The target is a plant protein with a lipocalin/cytosolic fatty-acid binding domain. Its site is a stretch of β-strands and neighbouring loops, and the binder is an antibody Fv.

Target sequence: MTEKELKVVKGLDLKRYMGRWYEIASFQSFFQPKDGRDTRATYTLKDDGTVHVLNETWTGGKRISIEGYASKADPKSDEAKLKVKFNLVPIVGDYWVLYVDPGYQYAVVGEPRRKSLWILSRRSHLNKEIYDDLVKKAKEEGYDVSKLHKTPQSDTPPNEEGPVDTKGVWWFKSLFGK

Starting antibody: VH: QVQLQESGPGLVKPSETLSLTCTVSGFSLSKIIMHWVRQAPGKGLEWLGVINSSGITIYNTPFTSRLTISVDTSKNQFSLKLSSVTAADTAVYYCARWIALAFLHWGQGTLVTVSS VL: EIVLTQSPDFQSVTPKEKVTITCRASQSVVYFFHWYQQKPDQSPKLLIKHPNALLSGIPSRFSGSGSGTDFTLTINSLEAEDAATYYCQQSYSYPYTFGQGTKLEIK

Predicted starting complex, target first:
């Protein structure tokens, strides 16, 4: 029955959650290239309480990025539910932290309709036992985990900028451009 | 110190094309998202559309057939063209810079009157 | 398209009175909602980003509240310089839309 609401983390320490997260696996979204690798997100808490979001991926050796901002869906709630708005993307996304470990090293992120799922880690590779446990947590919340795609990650993640697509919204084009 | 300056003709004849330029100074265009908003005399604000520095646009639905918004990064300029104008297009036209979820910087506005 | 309806359209007010302006959205905009002030012959000026965040340099007599569909701008002790037209605006989804405006005049 689709009436069950996803359980989310309560009392998320937003400051600890900031920083870099590598995508270990996800449901491949319309906003990401299908051949992308080394996909990662960087979150920065701003003075006005919003979160700056930088998502990066590499395709054909080329760094592609999109920027946006996120904020708590309800600032009075202790639930880890955020709304994310990317520049020139017509859809506001839901960002629900379904799980984070006590050390803030691993996370499971989804949204209320179970159409998006991310397995995130502070490191670019994740131990299989930990990965399987995170996937199990998503399955227990009603996700169809067979749709997860493992994201290729280099042993040494990119630190130097490669060539940058100056058009900045490449996945927006893949949604609308052809 | 970011400055936005709209410029263009003050008078345009019906059925012709209205052309405006928004010149940006004090900042690089590489990440600027520019919106156009207009205000008919004595009326409220109407959002027209948006463009980023890569030339990607979204237009308000009534204007999709008449409106072209463009950018020339070498000149630090954003442009608006509105074709087939009528008296209903008489308005003050603003460019407005989108920063951190809001319209923080607005140009001074330029009045365009559509009259024979 | 999300329609924003302000109330009142116009209000003549006495200095030092408390003024309340409301804005209702036709569907939830969460916190992607802002207030602007426009004085005669001037460009709009951002007052409040997300209904509870007052911009630097804006007098503390201005405050915003609300979320979802119902938002309120309050001026706790009106000053003569606050005579202006006030607009609400949503940035939740394209097209971005403004309320019709609320004009405040001094008696």
């Amino acid at each position: 029955m689709t009436e069950k609401e996803l359980k989310v983390v309560k009392g998320l320490d937003l400051k600890r959650y900031m920083g870099r997260w590598y995508e270990i696996a996800s449901f491949q979204s319309f906003f990401q290239p299908k051949d992308g690798r080394d996909t990662r997100a960087t979150y920065t808490l701003k003075d006005d309480g919003t979160v700056h979001v930088l998502n990066e991926t590499w395709t054909g050796g080329k760094r592609i990025s999109i920027e946006g901002y996120a904020s708590k869906a309800d600032p009075k709630s202790d639930e880890a539910k955020l709304k994310v708005k990317f520049n020139l993307v017509p859809i506001v996304g839901d960002y629900w932290v379904l799980y984070v470990d006590p050390g803030y090293q691993y996370a499971v992120v989804g949204e209320p309709r179970r159409k998006s799922l991310w397995i995130l880690s502070r490191r670019s590779h994740l131990n299989k036992e930990i990965y399987d446990d995170l996937v199990k947590k998503a399955k227990e919340e009603g996700y169809d985990v067979s749709k997860l795609h493992k994201t290729p990650q280099s042993d040494t993640p990119p630190n130097e900028e490669g060539p940058v697509d100056t058009k900045g919204v490449w996945w927006f084009k893949s949604l609308f451009g052809k | 110190q970011v400055q936005l300056q709209e410029s263009g003709p003050g008078l345009v004849k019906p059925s012709e094309t209205l052309s405006l330029t928004c010149t940006v100074s004090g900042f690089s265009l590489s990440k600027i998202i520019m919106h156009w908003v207009r205000q008919a005399p004595g009326k409220g604000l109407e959002w027209l559309g948006v463009i980023n520095s890569s030339g990607i646009t979204i237009y308000n639905t009534p204007f999709t057939s008449r409106l072209t918004i463009s950018v020339d990064t070498s000149k630090n300029q954003f442009s608006l063209k509105l074709s087939s104008v009528t008296a209903a297009d008489t308005a003050v036209y603003y460019c407005a810079r989108w920063i951190a979820l809001a319209f923080l910087h607005w140009g001074q506005g330029t009045l365009v009157t559509v009259s024979s | 398209e999300i329609v924003l309806t302000q109330s009142p359209d116009f209000q003549s007010v006495t200095p030092k009175e408390k003024v309340t302006i409301t804005c209702r959205a036709s569907q939830s905009v969460v916190y992607f909602f802002h207030w602007y002030q426009q004085k005669p012959d001037q460009s709009p000026k951002l007052l409040i980003k997300h209904p509870n965040a007052l911009l630097s340099g804006i007098p503390s007599r201005f405050s915003g509240s609300g979320s979802g569909t119902d938002f309120t701008l309050t001026i706790n002790s009106l000053e003569a310089e606050d005579a202006a037209t006030y607009y609400c605006q949503q940035s939740y989804s394209y097209p971005y839309t403004f309320g019709q405006g609320t004009k405040l005049e001094i008696k």

The target's strands present Lys46, Tyr69, Ser71, Lys83 and Lys85, while its loops supply Asp48 and a hydrophobic patch around Leu88. Antibody residues carry H: or L: for the heavy or light chain, and target residues have no prefix. Numbering is sequential along each chain.

All structures and binding outcomes here are computed predictions, not measurements. Each variant is built on, and compared with, the best design so far, called the incumbent.

## Variant 1: H:Lys31Ile

Suppose we introduce H:Lys31Ile in CDR-H1. What happens to binding?

Prediction: Binding decreases. The lysine has no steady partner on the target, yet with isoleucine the complex cannot be modelled reliably. The contacts do not explain the loss, and the starting design remains the incumbent.

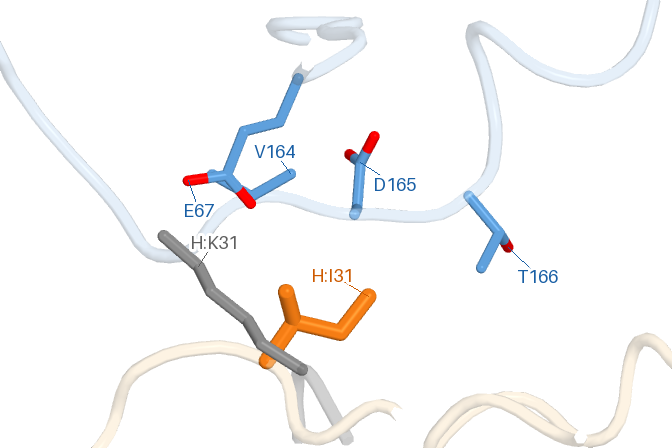
H:Lys31Ile with target Glu67, Val164, Asp165 and Thr166, showing the old side chain in gray, the new in orange and target residues in blue. Each close-up shows one of several predicted models, with close polar atoms joined by dashes; a bond that most other predictions lack is treated as absent in the text.

## Variant 2: H:Lys31Phe

Is binding increased, decreased or unchanged by H:Lys31Phe?

Prediction: Greatly decreased. Again the antibody's placement is uncertain. Two different hydrophobic replacements both do worse, suggesting that this position prefers a charged or polar side chain. Lysine stays.

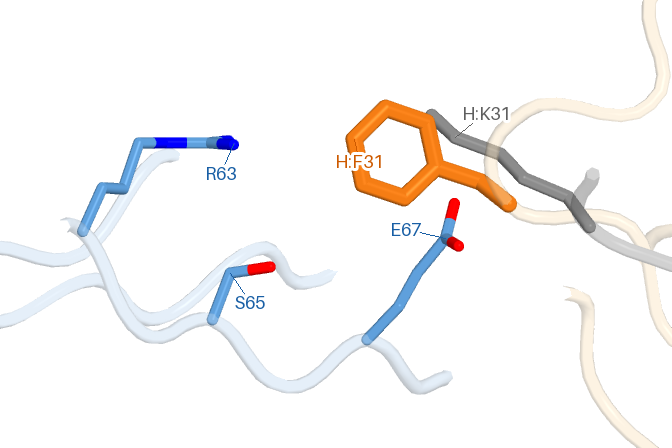
H:Lys31Phe with target Arg63, Ser65 and Glu67.

## Variant 3: H:Ala100Asp

H:Ala100Asp, in CDR-H3: keep or toss?

Prediction: Keep; binding improves. Alanine simply rests against Tyr69. Aspartate preserves that contact, hydrogen-bonds to the tyrosine and forms a salt bridge with Lys46. Its carboxylate appears to satisfy polar partners that a methyl group cannot. This variant becomes the incumbent.

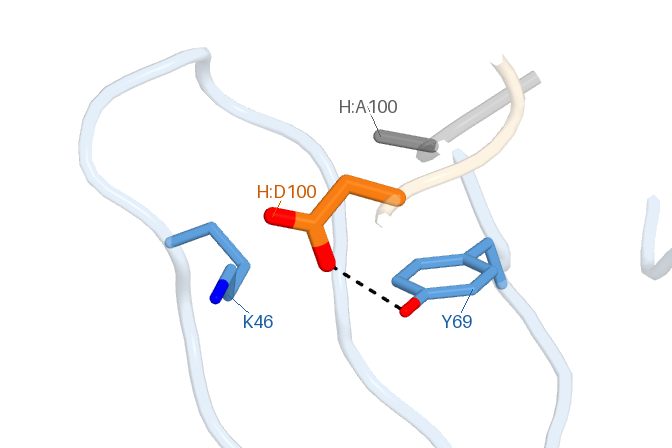
H:Ala100Asp with target Lys46 and Tyr69.

## Variant 4: H:Asp100Pro

What happens to binding if we now make H:Asp100Pro?

Prediction: Binding decreases sharply. No dependable structure emerges, but proline cannot reproduce the salt bridge to Lys46 or the side-chain hydrogen bond to Tyr69. Its ring may also distort the loop. Aspartate stays.

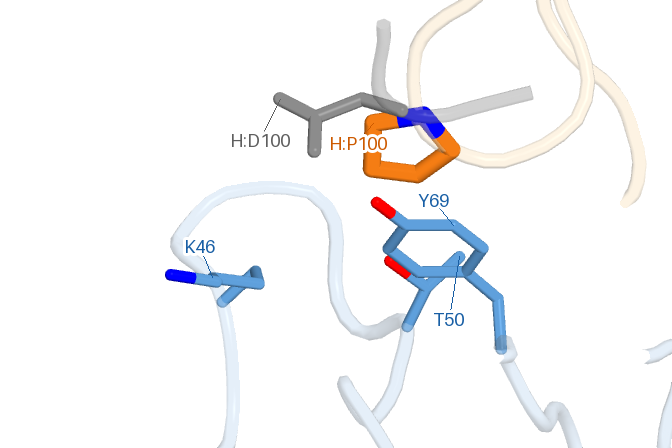
H:Asp100Pro with target Lys46, Thr50 and Tyr69.

## Variant 5: L:Lys49Arg

Does the framework mutation L:Lys49Arg leave binding increased, decreased or unchanged?

Prediction: Decreased. Both residues form a salt bridge with Asp48, so the contacts offer no clear reason. Perhaps arginine's broader head fits less comfortably. We retain lysine.

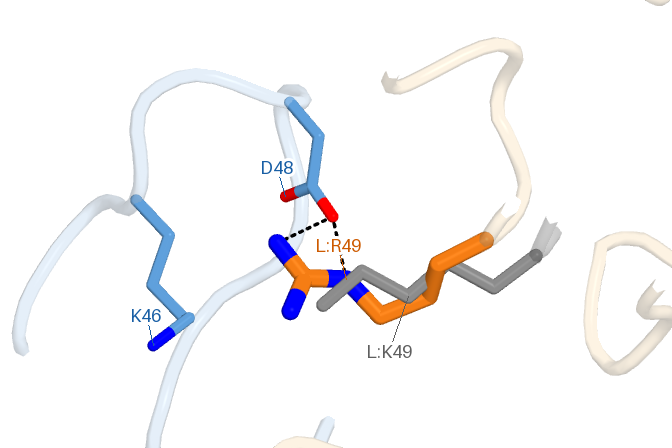
L:Lys49Arg with target Lys46 and Asp48.

## Variant 6: L:Phe32Thr

Would you keep or toss L:Phe32Thr, in CDR-L1?

Prediction: Toss; binding worsens greatly. Phenylalanine lies against Lys85, whose long hydrocarbon stem makes a good surface for a ring. The threonine variant has no trustworthy placement, possibly because so short a side chain leaves that surface uncovered.

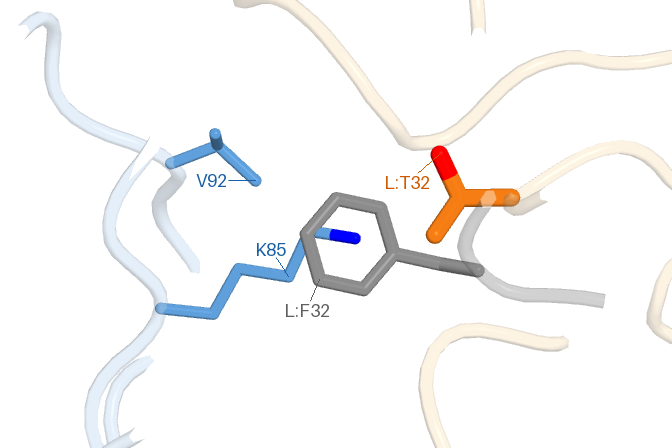
L:Phe32Thr with target Lys85 and Val92.

## Variant 7: L:Phe32Trp

Suppose we introduce L:Phe32Trp. How does binding respond?

Prediction: Binding increases greatly. Where phenylalanine leans on Lys85, tryptophan also covers Tyr69, Ala70, Ser71, Lys83 and Val84, and hydrogen-bonds to Ser71. A broad, flat ring seems well suited to this face of the strands.

Nearby, the backbones of L:Ser91 and L:Tyr92 gain hydrogen bonds to Lys85, and L:Tyr94 reaches Val89. In exchange, H:Asp100 loses its hydrogen bond to Tyr69, and L:Tyr96 its packing against Lys85. The new incumbent carries H:Asp100 and L:Trp32.

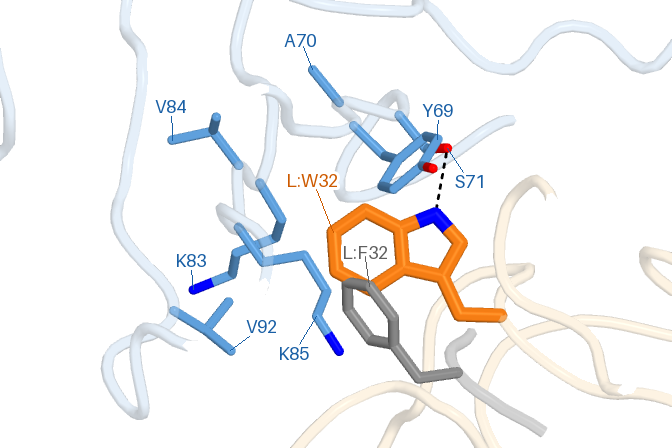
L:Phe32Trp with target Tyr69, Ala70, Ser71, Lys83, Val84 and Lys85.

## Variant 8: H:Asp100Ile

How would you classify binding after H:Asp100Ile: increased, decreased or unchanged?

Prediction: Greatly decreased. Isoleucine still touches Tyr69 but gives up the salt bridge to Lys46, and H:Ser54 loses contact with Thr166. New light-chain contacts with Thr50, Lys85 and Val92 do not compensate. Charge probably matters more than hydrophobic bulk here, and aspartate stays.

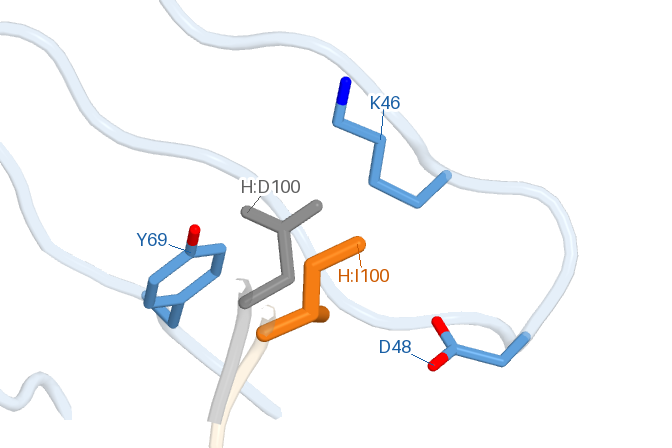
H:Asp100Ile with target Lys46, Asp48 and Tyr69.

## Variant 9: H:Leu101Tyr

H:Leu101Tyr, one step along CDR-H3: keep or toss?

Prediction: Toss; binding is far worse. Leucine sits against Tyr69, whereas the tyrosine variant yields no reliable arrangement. A longer, rigid side chain with a polar tip may not fit the space that leucine occupies.

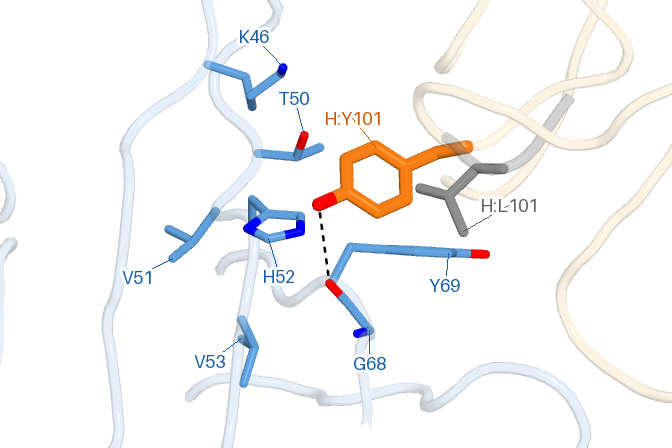
H:Leu101Tyr with target Lys46, Thr50, His52 and Tyr69.

## Variant 10: H:Ser53Leu + H:Leu101Phe + L:Ser93Gln

What happens to binding with H:Ser53Leu + H:Leu101Phe + L:Ser93Gln, in CDR-H2, CDR-H3 and CDR-L3 respectively?

Prediction: Binding decreases sharply. H:Phe101 keeps leucine's contact with Tyr69 and adds Lys85, Phe86 and Asn87. Neither H:Ser53 nor H:Leu53 steadily engages the target, and L:Gln93 loses serine's glancing contact with Lys85 and Val92.

Elsewhere, L:Tyr31 gains Thr50, but H:Ser54 leaves Thr166, and L:Trp32 loses its Ala70 contact and its hydrogen bond to Ser71. The new phenylalanine might disturb the tryptophan, though we cannot assign blame to any one mutation. The incumbent stands.

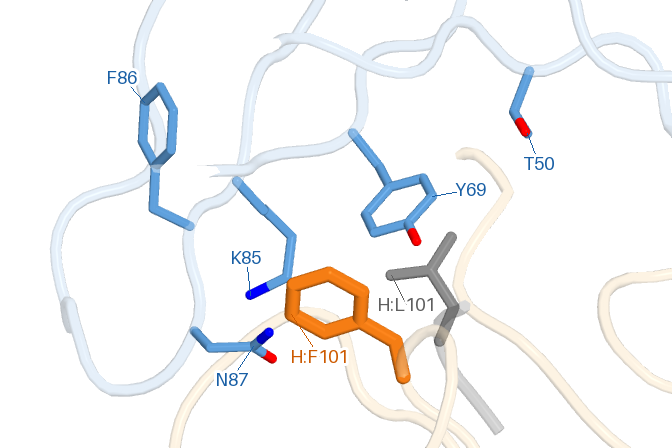
H:Leu101Phe with target Thr50, Tyr69, Lys85, Phe86 and Asn87.

## Variant 11: H:Trp98Glu + L:Tyr31Ser + L:Trp32Phe

Is binding increased, decreased or unchanged by H:Trp98Glu + L:Tyr31Ser + L:Trp32Phe, in CDR-H3 and CDR-L1?

Prediction: Increased. L:Ser31 trades tyrosine's contact with Pro75 for a hydrogen bond to Ser71, previously tryptophan's partner. L:Phe32 gives up Lys83 and Val84, adds Thr50, and still covers Tyr69, Ala70, Ser71 and Lys85. H:Trp98 only grazes Tyr69 and Asn87, and its replacement grazes just Asn87.

Further away, H:Lys31 gains a salt bridge with Glu67. H:Asp100 recovers its hydrogen bond to Tyr69, although it now sits near the like-charged Asp48. The CDR-L3 backbone hydrogen bonds to Lys85 disappear.

Serine and phenylalanine may be sharing the work that tryptophan does alone, but no mutation's contribution is isolated. All three pass into the new incumbent.

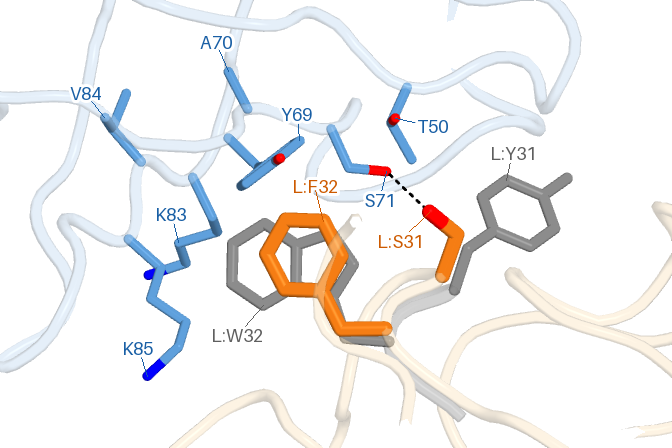
L:Tyr31Ser + L:Trp32Phe with target Thr50, Tyr69, Ser71, Lys83 and Lys85.

## Variant 12: L:Tyr94Leu

Should we keep or toss L:Tyr94Leu, in CDR-L3?

Prediction: Toss; binding worsens. Tyrosine nestles among Lys85, Leu88, Val89 and Pro90, hydrogen-bonding to Lys85 and the backbone of Leu88. Leucine retains only the packing against Leu88, and L:Phe32 also loses Thr50 and Lys85. This spot appears to use both the ring and its hydroxyl.

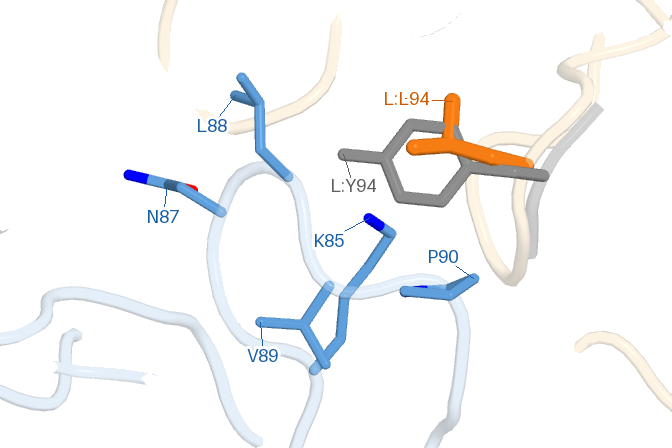
L:Tyr94Leu with target Lys85, Asn87, Leu88, Val89 and Pro90.

## Variant 13: L:Ser31Leu

Suppose we introduce L:Ser31Leu in CDR-L1. What happens to binding?

Prediction: Binding stays about the same. Leucine exchanges the hydrogen bond to Ser71 for packing against Gly49, Thr50 and Ser71, while L:Lys49 loses its packing with Asp48. The gains and losses plausibly cancel, and the incumbent keeps serine.

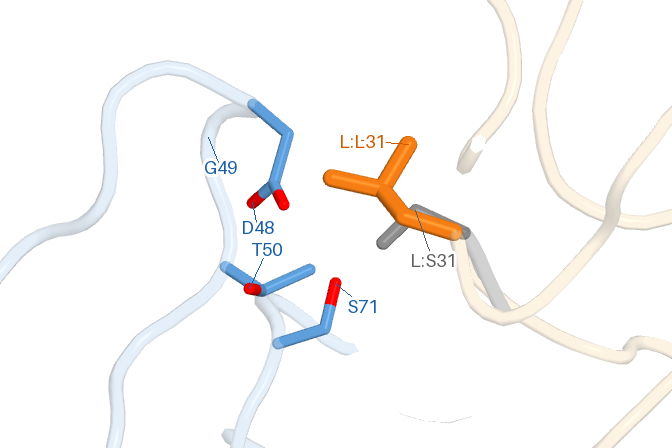
L:Ser31Leu with target Asp48, Gly49, Thr50 and Ser71.

## Variant 14: H:Ser30Tyr

How would you classify binding after H:Ser30Tyr, in CDR-H1: increased, decreased or unchanged?

Prediction: Essentially unchanged. Serine has no lasting contact, while tyrosine reaches Val164, near the target's C-terminus. Such a peripheral contact apparently adds little, and serine stays.

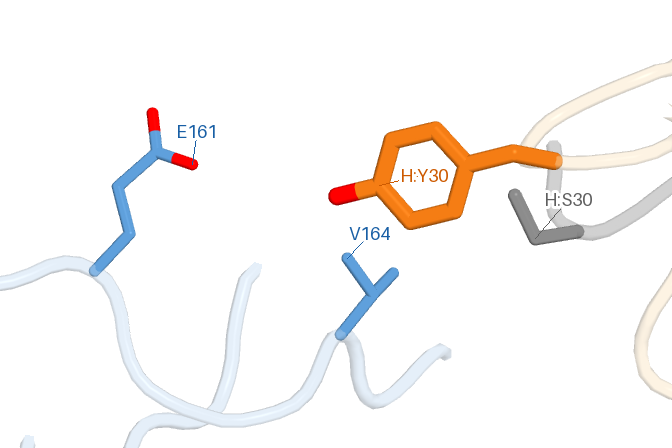
H:Ser30Tyr with target Glu161 and Val164.

## What the target asks of a binder

Variant 11 is the best overall, with far better predicted binding than the start and a confidently modelled interface. Its net mutations are H:Trp98Glu + H:Ala100Asp + L:Tyr31Ser, since L:Phe32 is restored.

Final antibody: VH: QVQLQESGPGLVKPSETLSLTCTVSGFSLSKIIMHWVRQAPGKGLEWLGVINSSGITIYNTPFTSRLTISVDTSKNQFSLKLSSVTAADTAVYYCAREIDLAFLHWGQGTLVTVSS VL: EIVLTQSPDFQSVTPKEKVTITCRASQSVVSFFHWYQQKPDQSPKLLIKHPNALLSGIPSRFSGSGSGTDFTLTINSLEAEDAATYYCQQSYSYPYTFGQGTKLEIK

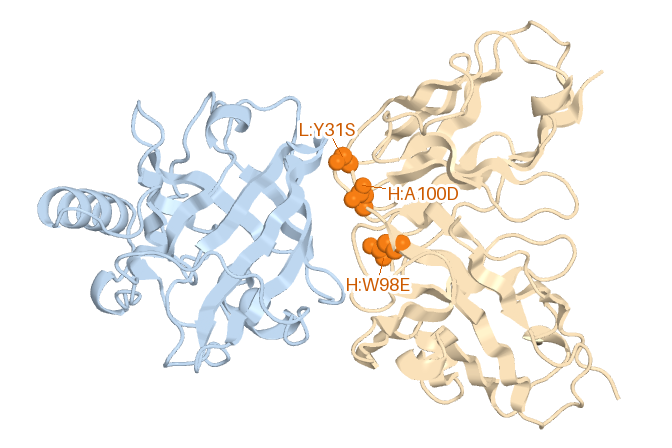
The final complex, with the target pale blue, the antibody pale orange and side chains that differ from the start as orange spheres.

On the strands, the predictions favor an aromatic ring at L:32 lying across Tyr69, Ser71 and Lys85, with the choice between tryptophan and phenylalanine apparently depending on the other mutations present. In CDR-H3, they favor aspartate at H:100 to pair with Lys46, and leucine at H:101 against Tyr69.

At the hydrophobic loop, they favor L:Tyr94, which combines packing with hydrogen bonds. H:Ile33, H:Val50, H:Asn52, H:Ile56 and H:Ile58 surround Leu88, although no variant tests them. Lysine is preferred at L:49 and H:31, which face Asp48 and Glu67 respectively in the final complex.

The predictions tolerate serine or leucine at L:31, and serine or tyrosine at H:30. They disfavor hydrophobic residues at H:31, nonpolar ones at H:100, a small side chain at L:32, and tyrosine, possibly also phenylalanine, at H:101.